Designing a nanobody against ThiS

The target is thiamine biosynthesis protein ThiS from Anaerococcus.

Target sequence: MVLINGKEVKIKNEISLYEFLKENKFDPHFVAVEVNQELVKRENFKNFLVKDGYKVEVFSFVGGG

Starting nanobody, numbered sequentially: QVQLVETGGGLVQPGGSLKLSCAASGSTYSIVVMGWYRQAPGKQRELVATMFKGEPFFSEDSVKGRFTISRDNAKNTVYLQMNSLKPEDTAVYYCNAIVRSGGGKNYWGQGTQVTVSS

Predicted structure:
Amino acid sequence: MVLINGKEVKIKNEISLYEFLKENKFDPHFVAVEVNQELVKRENFKNFLVKDGYKVEVFSFVGGG
Amino acid sequence: QVQLVETGGGLVQPGGSLKLSCAASGSTYSIVVMGWYRQAPGKQRELVATMFKGEPFFSEDSVKGRFTISRDNAKNTVYLQMNSLKPEDTAVYYCNAIVRSGGGKNYWGQGTQVTVSS
Repeated sequence: MVLINGKEVKIKNEISLYEFLKENKFDPHFVAVEVNQELVKRENFKNFLVKDGYKVEVFSFVGGG
Repeated sequence: QVQLVETGGGLVQPGGSLKLSCAASGSTYSIVVMGWYRQAPGKQRELVATMFKGEPFFSEDSVKGRFTISRDNAKNTVYLQMNSLKPEDTAVYYCNAIVRSGGGKNYWGQGTQVTVSS
């Protein structure tokens, strides 16, 4: 189980934060993300692995249309 | 409840500079993102630059190298230093804050007009 904004979601295997965000309907281009209370820089989204037990907080930027 | 007040807008010639300020007040403890957006007449509001927990985080490609977001070390005030201004930068500039709460809450200022014209 991984927490995303307080909601539990299942992952089968380790998954990149980039793919995890897309699976949960976030646009990785327009978010700030903390994992276990630590900022993950956007350049690291594709290399950062989300694992069982992680807490992910996603702050979406309000974008234009 | 957060209030945001933008200042520093005005009329400037192309190639000129302006520095916008956004002062946050109220329950500022839970602010995690502060940022600048702009809206030109007849267009949708667009993201310009953001700061996450006091550090620059995002900057739109069209303003990179010309605009710099910064903050007061001791306060919940963010700045947008705008250099090499172009007529296409003409817009109302809005400050935004995102607070840490269930689901994230956005707060907006009333905006400050920036006009770049000969």

All structures and binding effects described here are predicted by computation, not measured in a laboratory.

1. Q: In the binder's CDR2, F52 rests against target A32, E34, L39 and F59. What does F52Y do? A: It outperforms the start in silico and becomes the running best. Y52 keeps the L39 contact and hydrogen-bonds to E34, so the added hydroxyl probably suits that carboxylate.

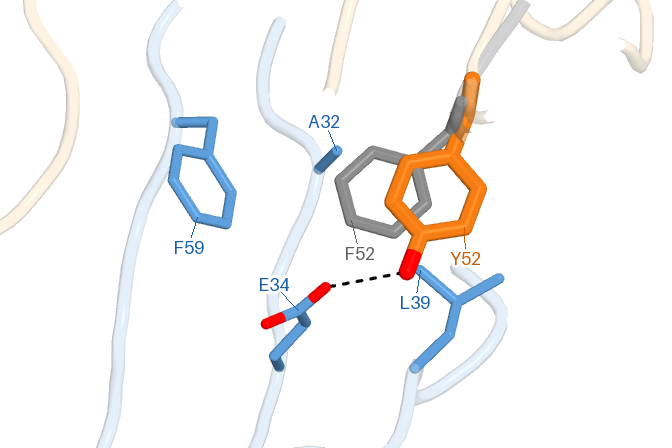
F52Y beside target A32, E34, L39 and F59, with the old side chain gray, the new one orange and target residues blue. Throughout, dashed lines are the polar contacts of just the one model drawn; the discussion ignores those that don't recur across predictions.

2. Q: Binder F57 contacts target A32, L39 and F61, while G103 in CDR3 grazes target N5, V58 and F59. How does F57Y/G103N fare? A: It scores below the running best and is dropped. Y57 hydrogen-bonds to the target's H29 backbone and meets R42 and F61, while N103 grazes N5. The pose shifts and binder F58 leaves target F30 and F61, a plausible cost that cannot be assigned to either replacement.

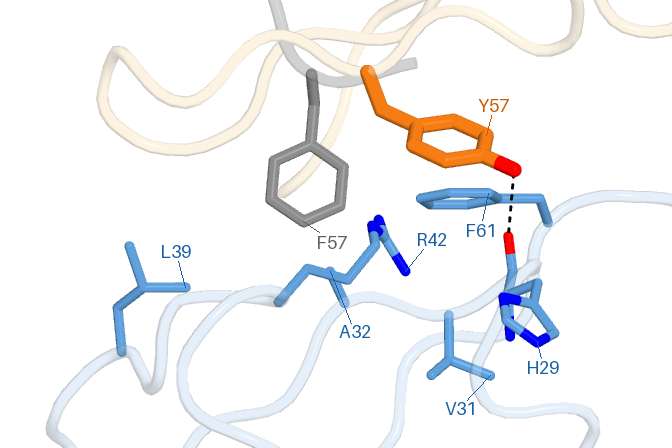
F57Y with target H29, A32, L39, R42 and F61.

3. Q: Binder T50 in CDR2 lies against target F61, and G103 skims the target. What follows from T50N/G103N? A: The pair scores about level with the running best, which stays. N50 still meets F61, and N103 has no lasting contact. Binder L47 loses target F30 and binder F58 loses F61, with no evident net cost.

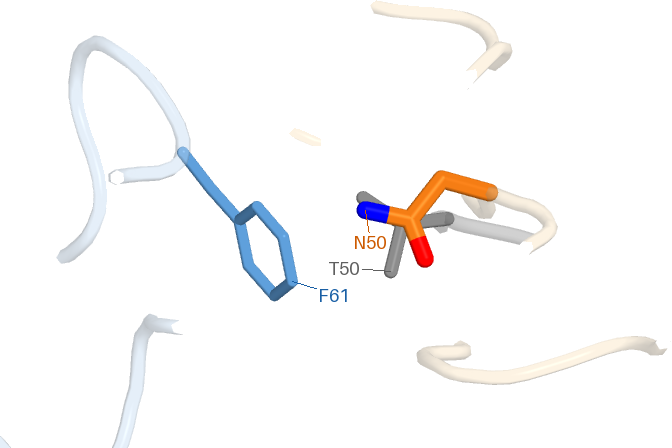
T50N beside target F61.

4. Q: Binder F58 in CDR2 sits against target F30 and F61. How does F58N compare? A: It underperforms in silico and is discarded. N58 holds no steady contact, suggesting that a small amide cannot stand in for a ring on this aromatic patch.

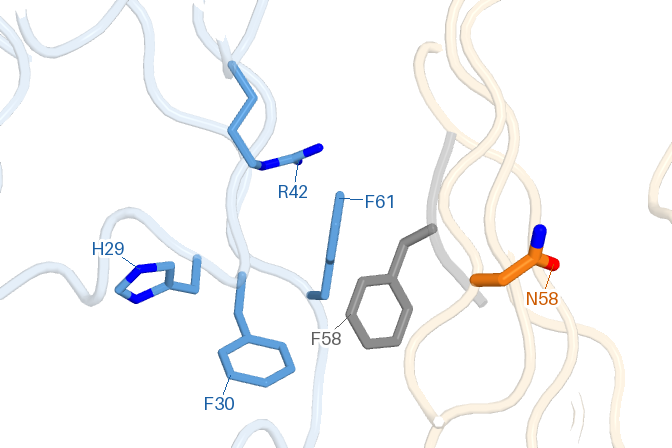
F58N with target H29, F30, R42 and F61.

5. Q: In CDR1, binder V32 leans on target F59. What happens with V32H? A: The design scores far below the running best and is dropped. No reliable pose emerges, so contacts cannot explain the result. Histidine may be too large or polar for this spot.

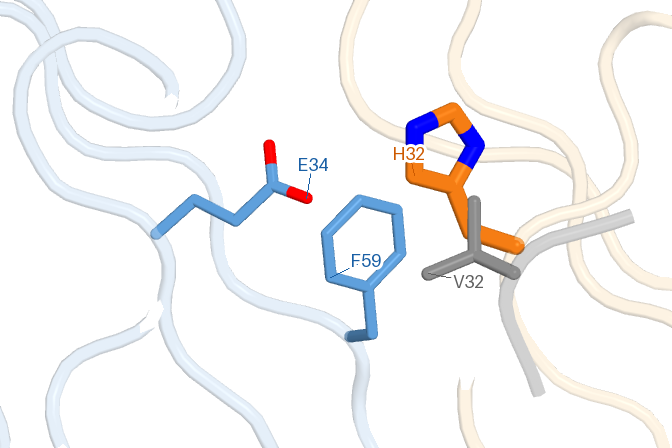
V32H with target E34 and F59.

6. Q: Binder Y52 hydrogen-bonds to target E34 and contacts L39. What does Y52W do? A: It scores below the running best, so tyrosine stays. W52 spreads over target A32, V33, L39 and V40 without bonding to E34, and binder F58 loses its aromatic partners. The larger ring may disturb the neighboring fit.

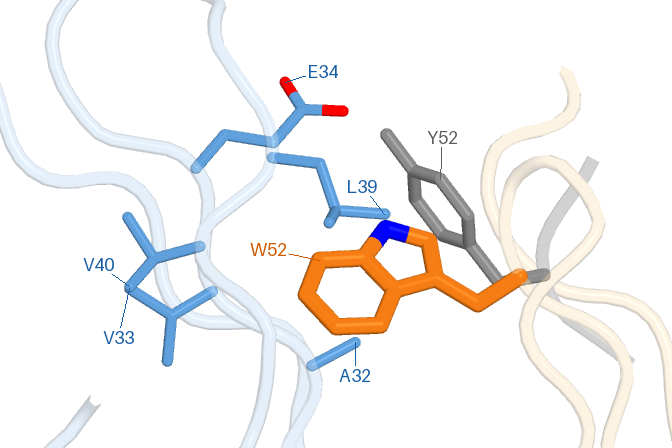
Y52W among target A32, V33, E34, L39 and V40.

7. Q: In CDR3, binder I98 meets target F59 and G102 brushes target N5. How does I98L/G102R fare? A: The pair underperforms in silico and is set aside. L98 still meets F59, while R102 finds no stable partner. The contacts do not explain the decline, though losing glycine's flexibility could contribute.

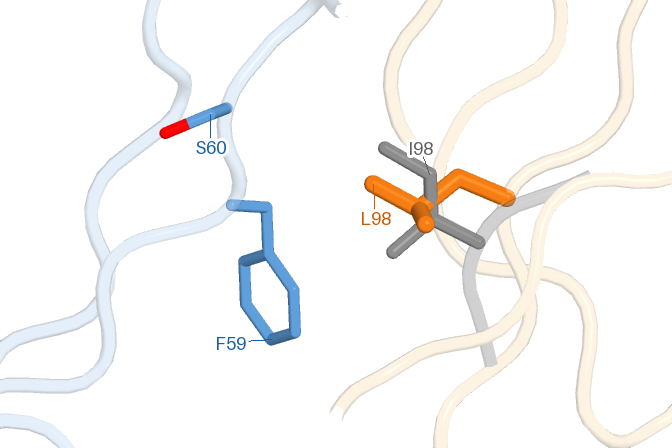
I98L beside target F59 and S60.

8. Q: With binder F57 on target A32, L39 and F61, and G102 near target N5, what comes of F57Y/G102P? A: It scores below the running best, and neither replacement is kept. Y57 again bonds to the target's H29 backbone, and P102 only brushes N5. Binder F58 loses its aromatic contacts and binder R100 its salt bridge to target E57; either loss could matter.

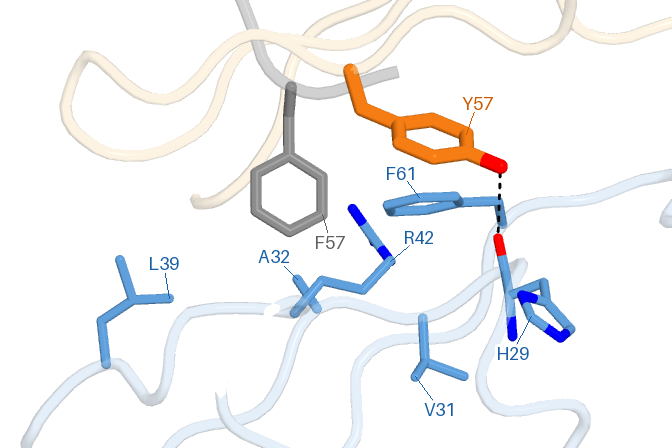
F57Y near target H29, V31, A32, L39, R42 and F61.

9. Q: Binder Y52 bonds to target E34 and shares L39 with binder F57, which also meets A32 and F61. How does Y52S/F57Y compare? A: It roughly ties in silico, leaving the running best unchanged. S52 grazes target A32 and L39, and Y57 meets R42 and F61. New contacts from binder E55 to target K41 and R42 may offset the loss of the E34 bond and of binder F58's packing.

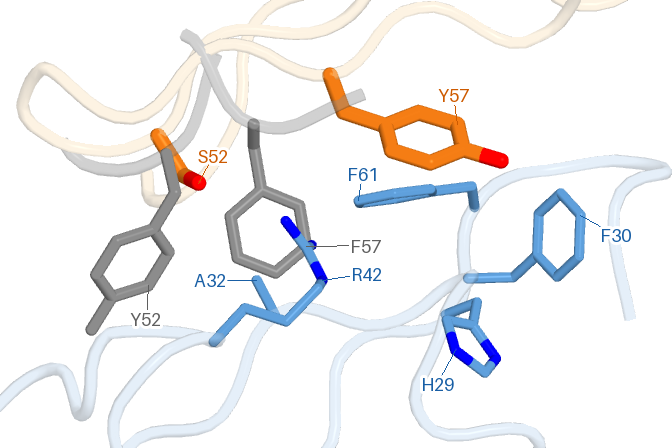
Y52S/F57Y with target H29, F30, A32, R42 and F61, the old binder laid onto the new pose.

10. Q: Binder N106 in CDR3 only just reaches target V62. What does N106H do? A: It scores above the running best and takes its place. H106 hydrogen-bonds to the backbone of target S60, probably because the imidazole reaches farther than asparagine's amide.

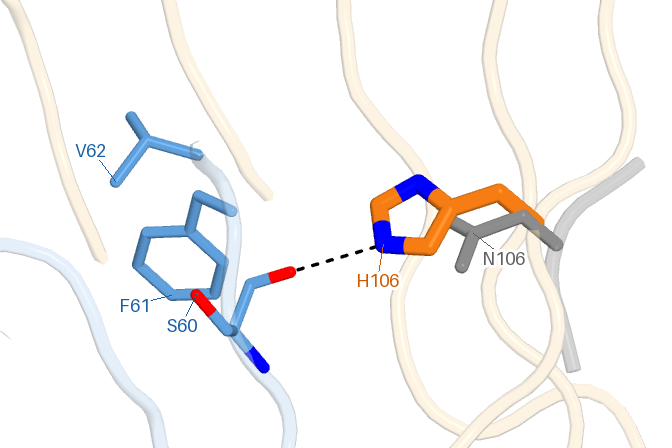
N106H beside target S60, F61 and V62.

11. Q: Binder F57 now contacts target A32, L39, R42 and F61, its backbone bonding to R42, while R100 in CDR3 forms salt bridges with target E34 and E57. What follows from F57T/R100G? A: The pair outperforms the running best in silico and is carried forward. T57 keeps the backbone bond, and G100 grazes target F59. Binder K53 loses its bridge to E34, but binder E55 gains one to target K41 and meets L39, and the binder's G102 backbone bonds to target E57. Smaller side chains may let both loops settle, though neither replacement is tested alone.

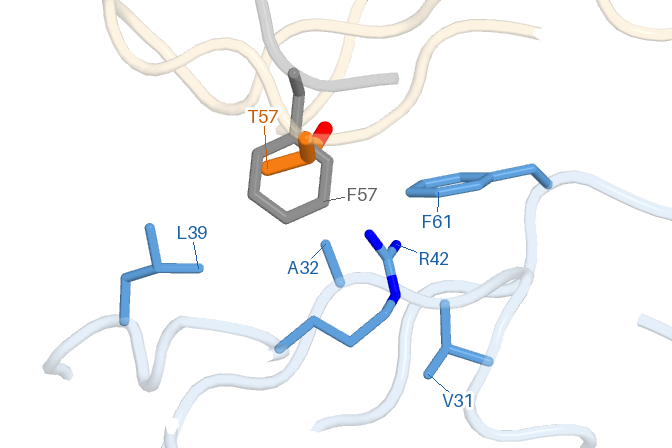
F57T with target V31, A32, L39, R42 and F61.

12. Q: Binder G102 bonds through its backbone to target E57. How does G102T fare? A: It scores below the running best, so glycine remains. T102 keeps the bond and adds contact with target N5, but the binder's framework Y37 stops resting on target F61. A branched residue may strain the loop.

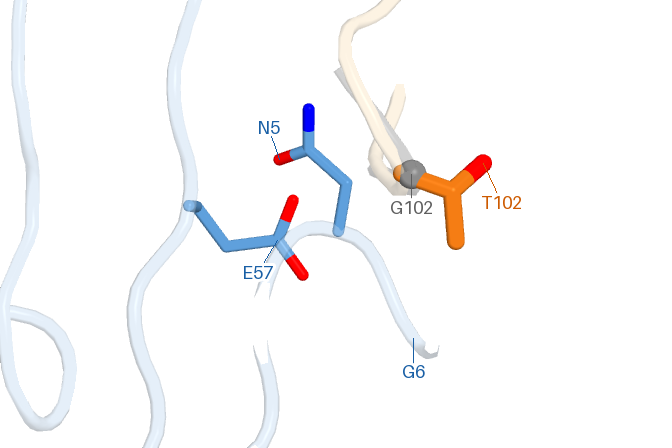
G102T near target N5, G6 and E57.

13. Q: Binder T57 makes a backbone hydrogen bond to target R42. What happens with T57I? A: Isoleucine underperforms threonine in silico and is not kept. I57 retains the bond and reaches target F61, while binder E55 loses target L39. Extra hydrophobic bulk here may come at a neighbor's expense.

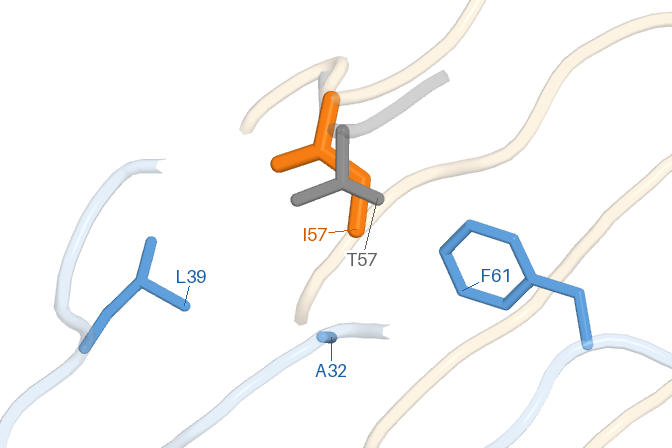
T57I with target A32, L39 and F61.

14. Q: The backbone of binder G103 now hydrogen-bonds to target N5 and E57. What does G103N do alone? A: It scores far below the running best and is discarded. N103 loses both bonds and merely skims target N5 and V58. Those bonds were absent before trial 3, which may explain why the replacement seemed tolerated there.

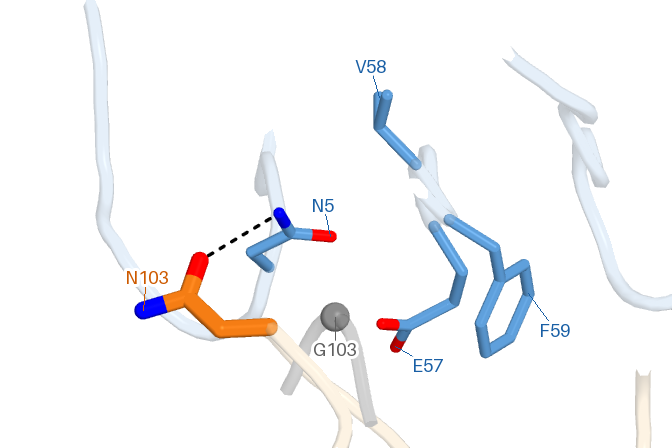
G103N beside target N5, E57, V58 and F59.

15. Q: Starting from the same bonds to target N5 and E57, how does G103A compare? A: It underperforms by a wide margin in silico, and glycine stays. Both bonds vanish, A103 only brushes target N5 and V58, and binder Y37 loses its packing against target F61. Even a methyl group seems incompatible with this loop's shape or close approach.

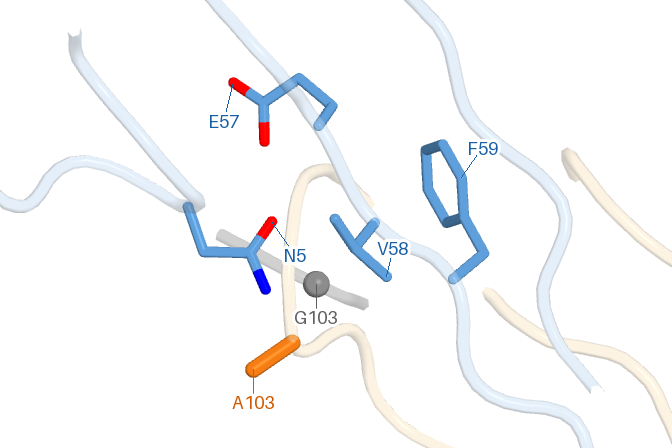
G103A beside target N5, E57, V58 and F59.

16. Q: Binder Y52 lies against target E34 and L39 and hydrogen-bonds to E34. What comes of Y52N? A: It scores below the running best and is dropped. N52 keeps only L39, and binder Y37 moves from target F61 to V62. Asparagine is probably too short to reach E34.

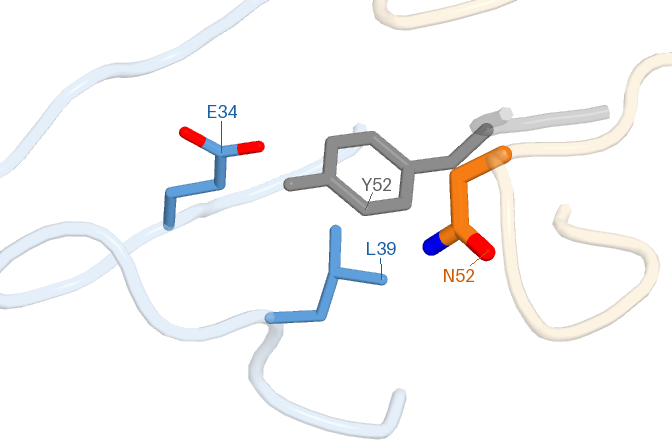
Y52N with target E34 and L39.

The overall best carries F52Y/F57T/R100G/N106H and scores far above the start, with a confidently predicted interface.

Final sequence: QVQLVETGGGLVQPGGSLKLSCAASGSTYSIVVMGWYRQAPGKQRELVATMYKGEPTFSEDSVKGRFTISRDNAKNTVYLQMNSLKPEDTAVYYCNAIVGSGGGKHYWGQGTQVTVSS

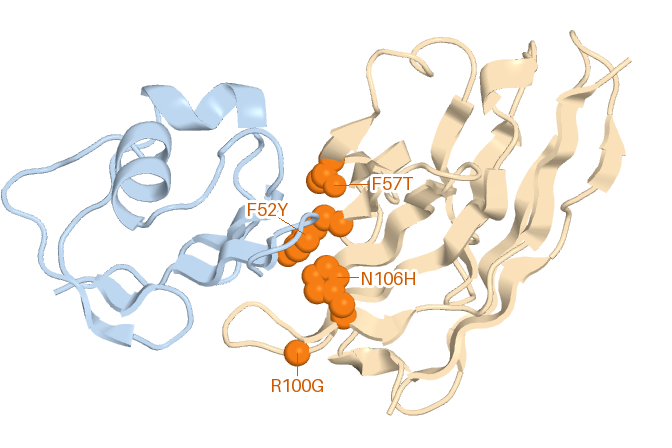
The final complex, with the target pale blue, the binder pale orange and side chains that differ from the start as orange spheres.

The predictions favor a binder that covers the target's exposed phenylalanines. Aliphatic V32 and I98 meet target F59, while L47 and aromatic F58 meet target F30 and F61. Binder V33, Y37, T50 and H106 also surround F61. Polar contacts complete the modelled interface: tyrosine at 52 bonds to target E34, histidine at 106 to the target's S60 backbone, and glutamate at 55 pairs with target K41.

They also favor small residues where the binder's backbone does the bonding: threonine at 57, gained together with glycine at 100, and glycine at 102 and especially 103, facing target E57 and N5. In this setting they disfavor side chains at 102 or 103, histidine at 32, asparagine at 58, isoleucine at 57, and tryptophan or asparagine at 52.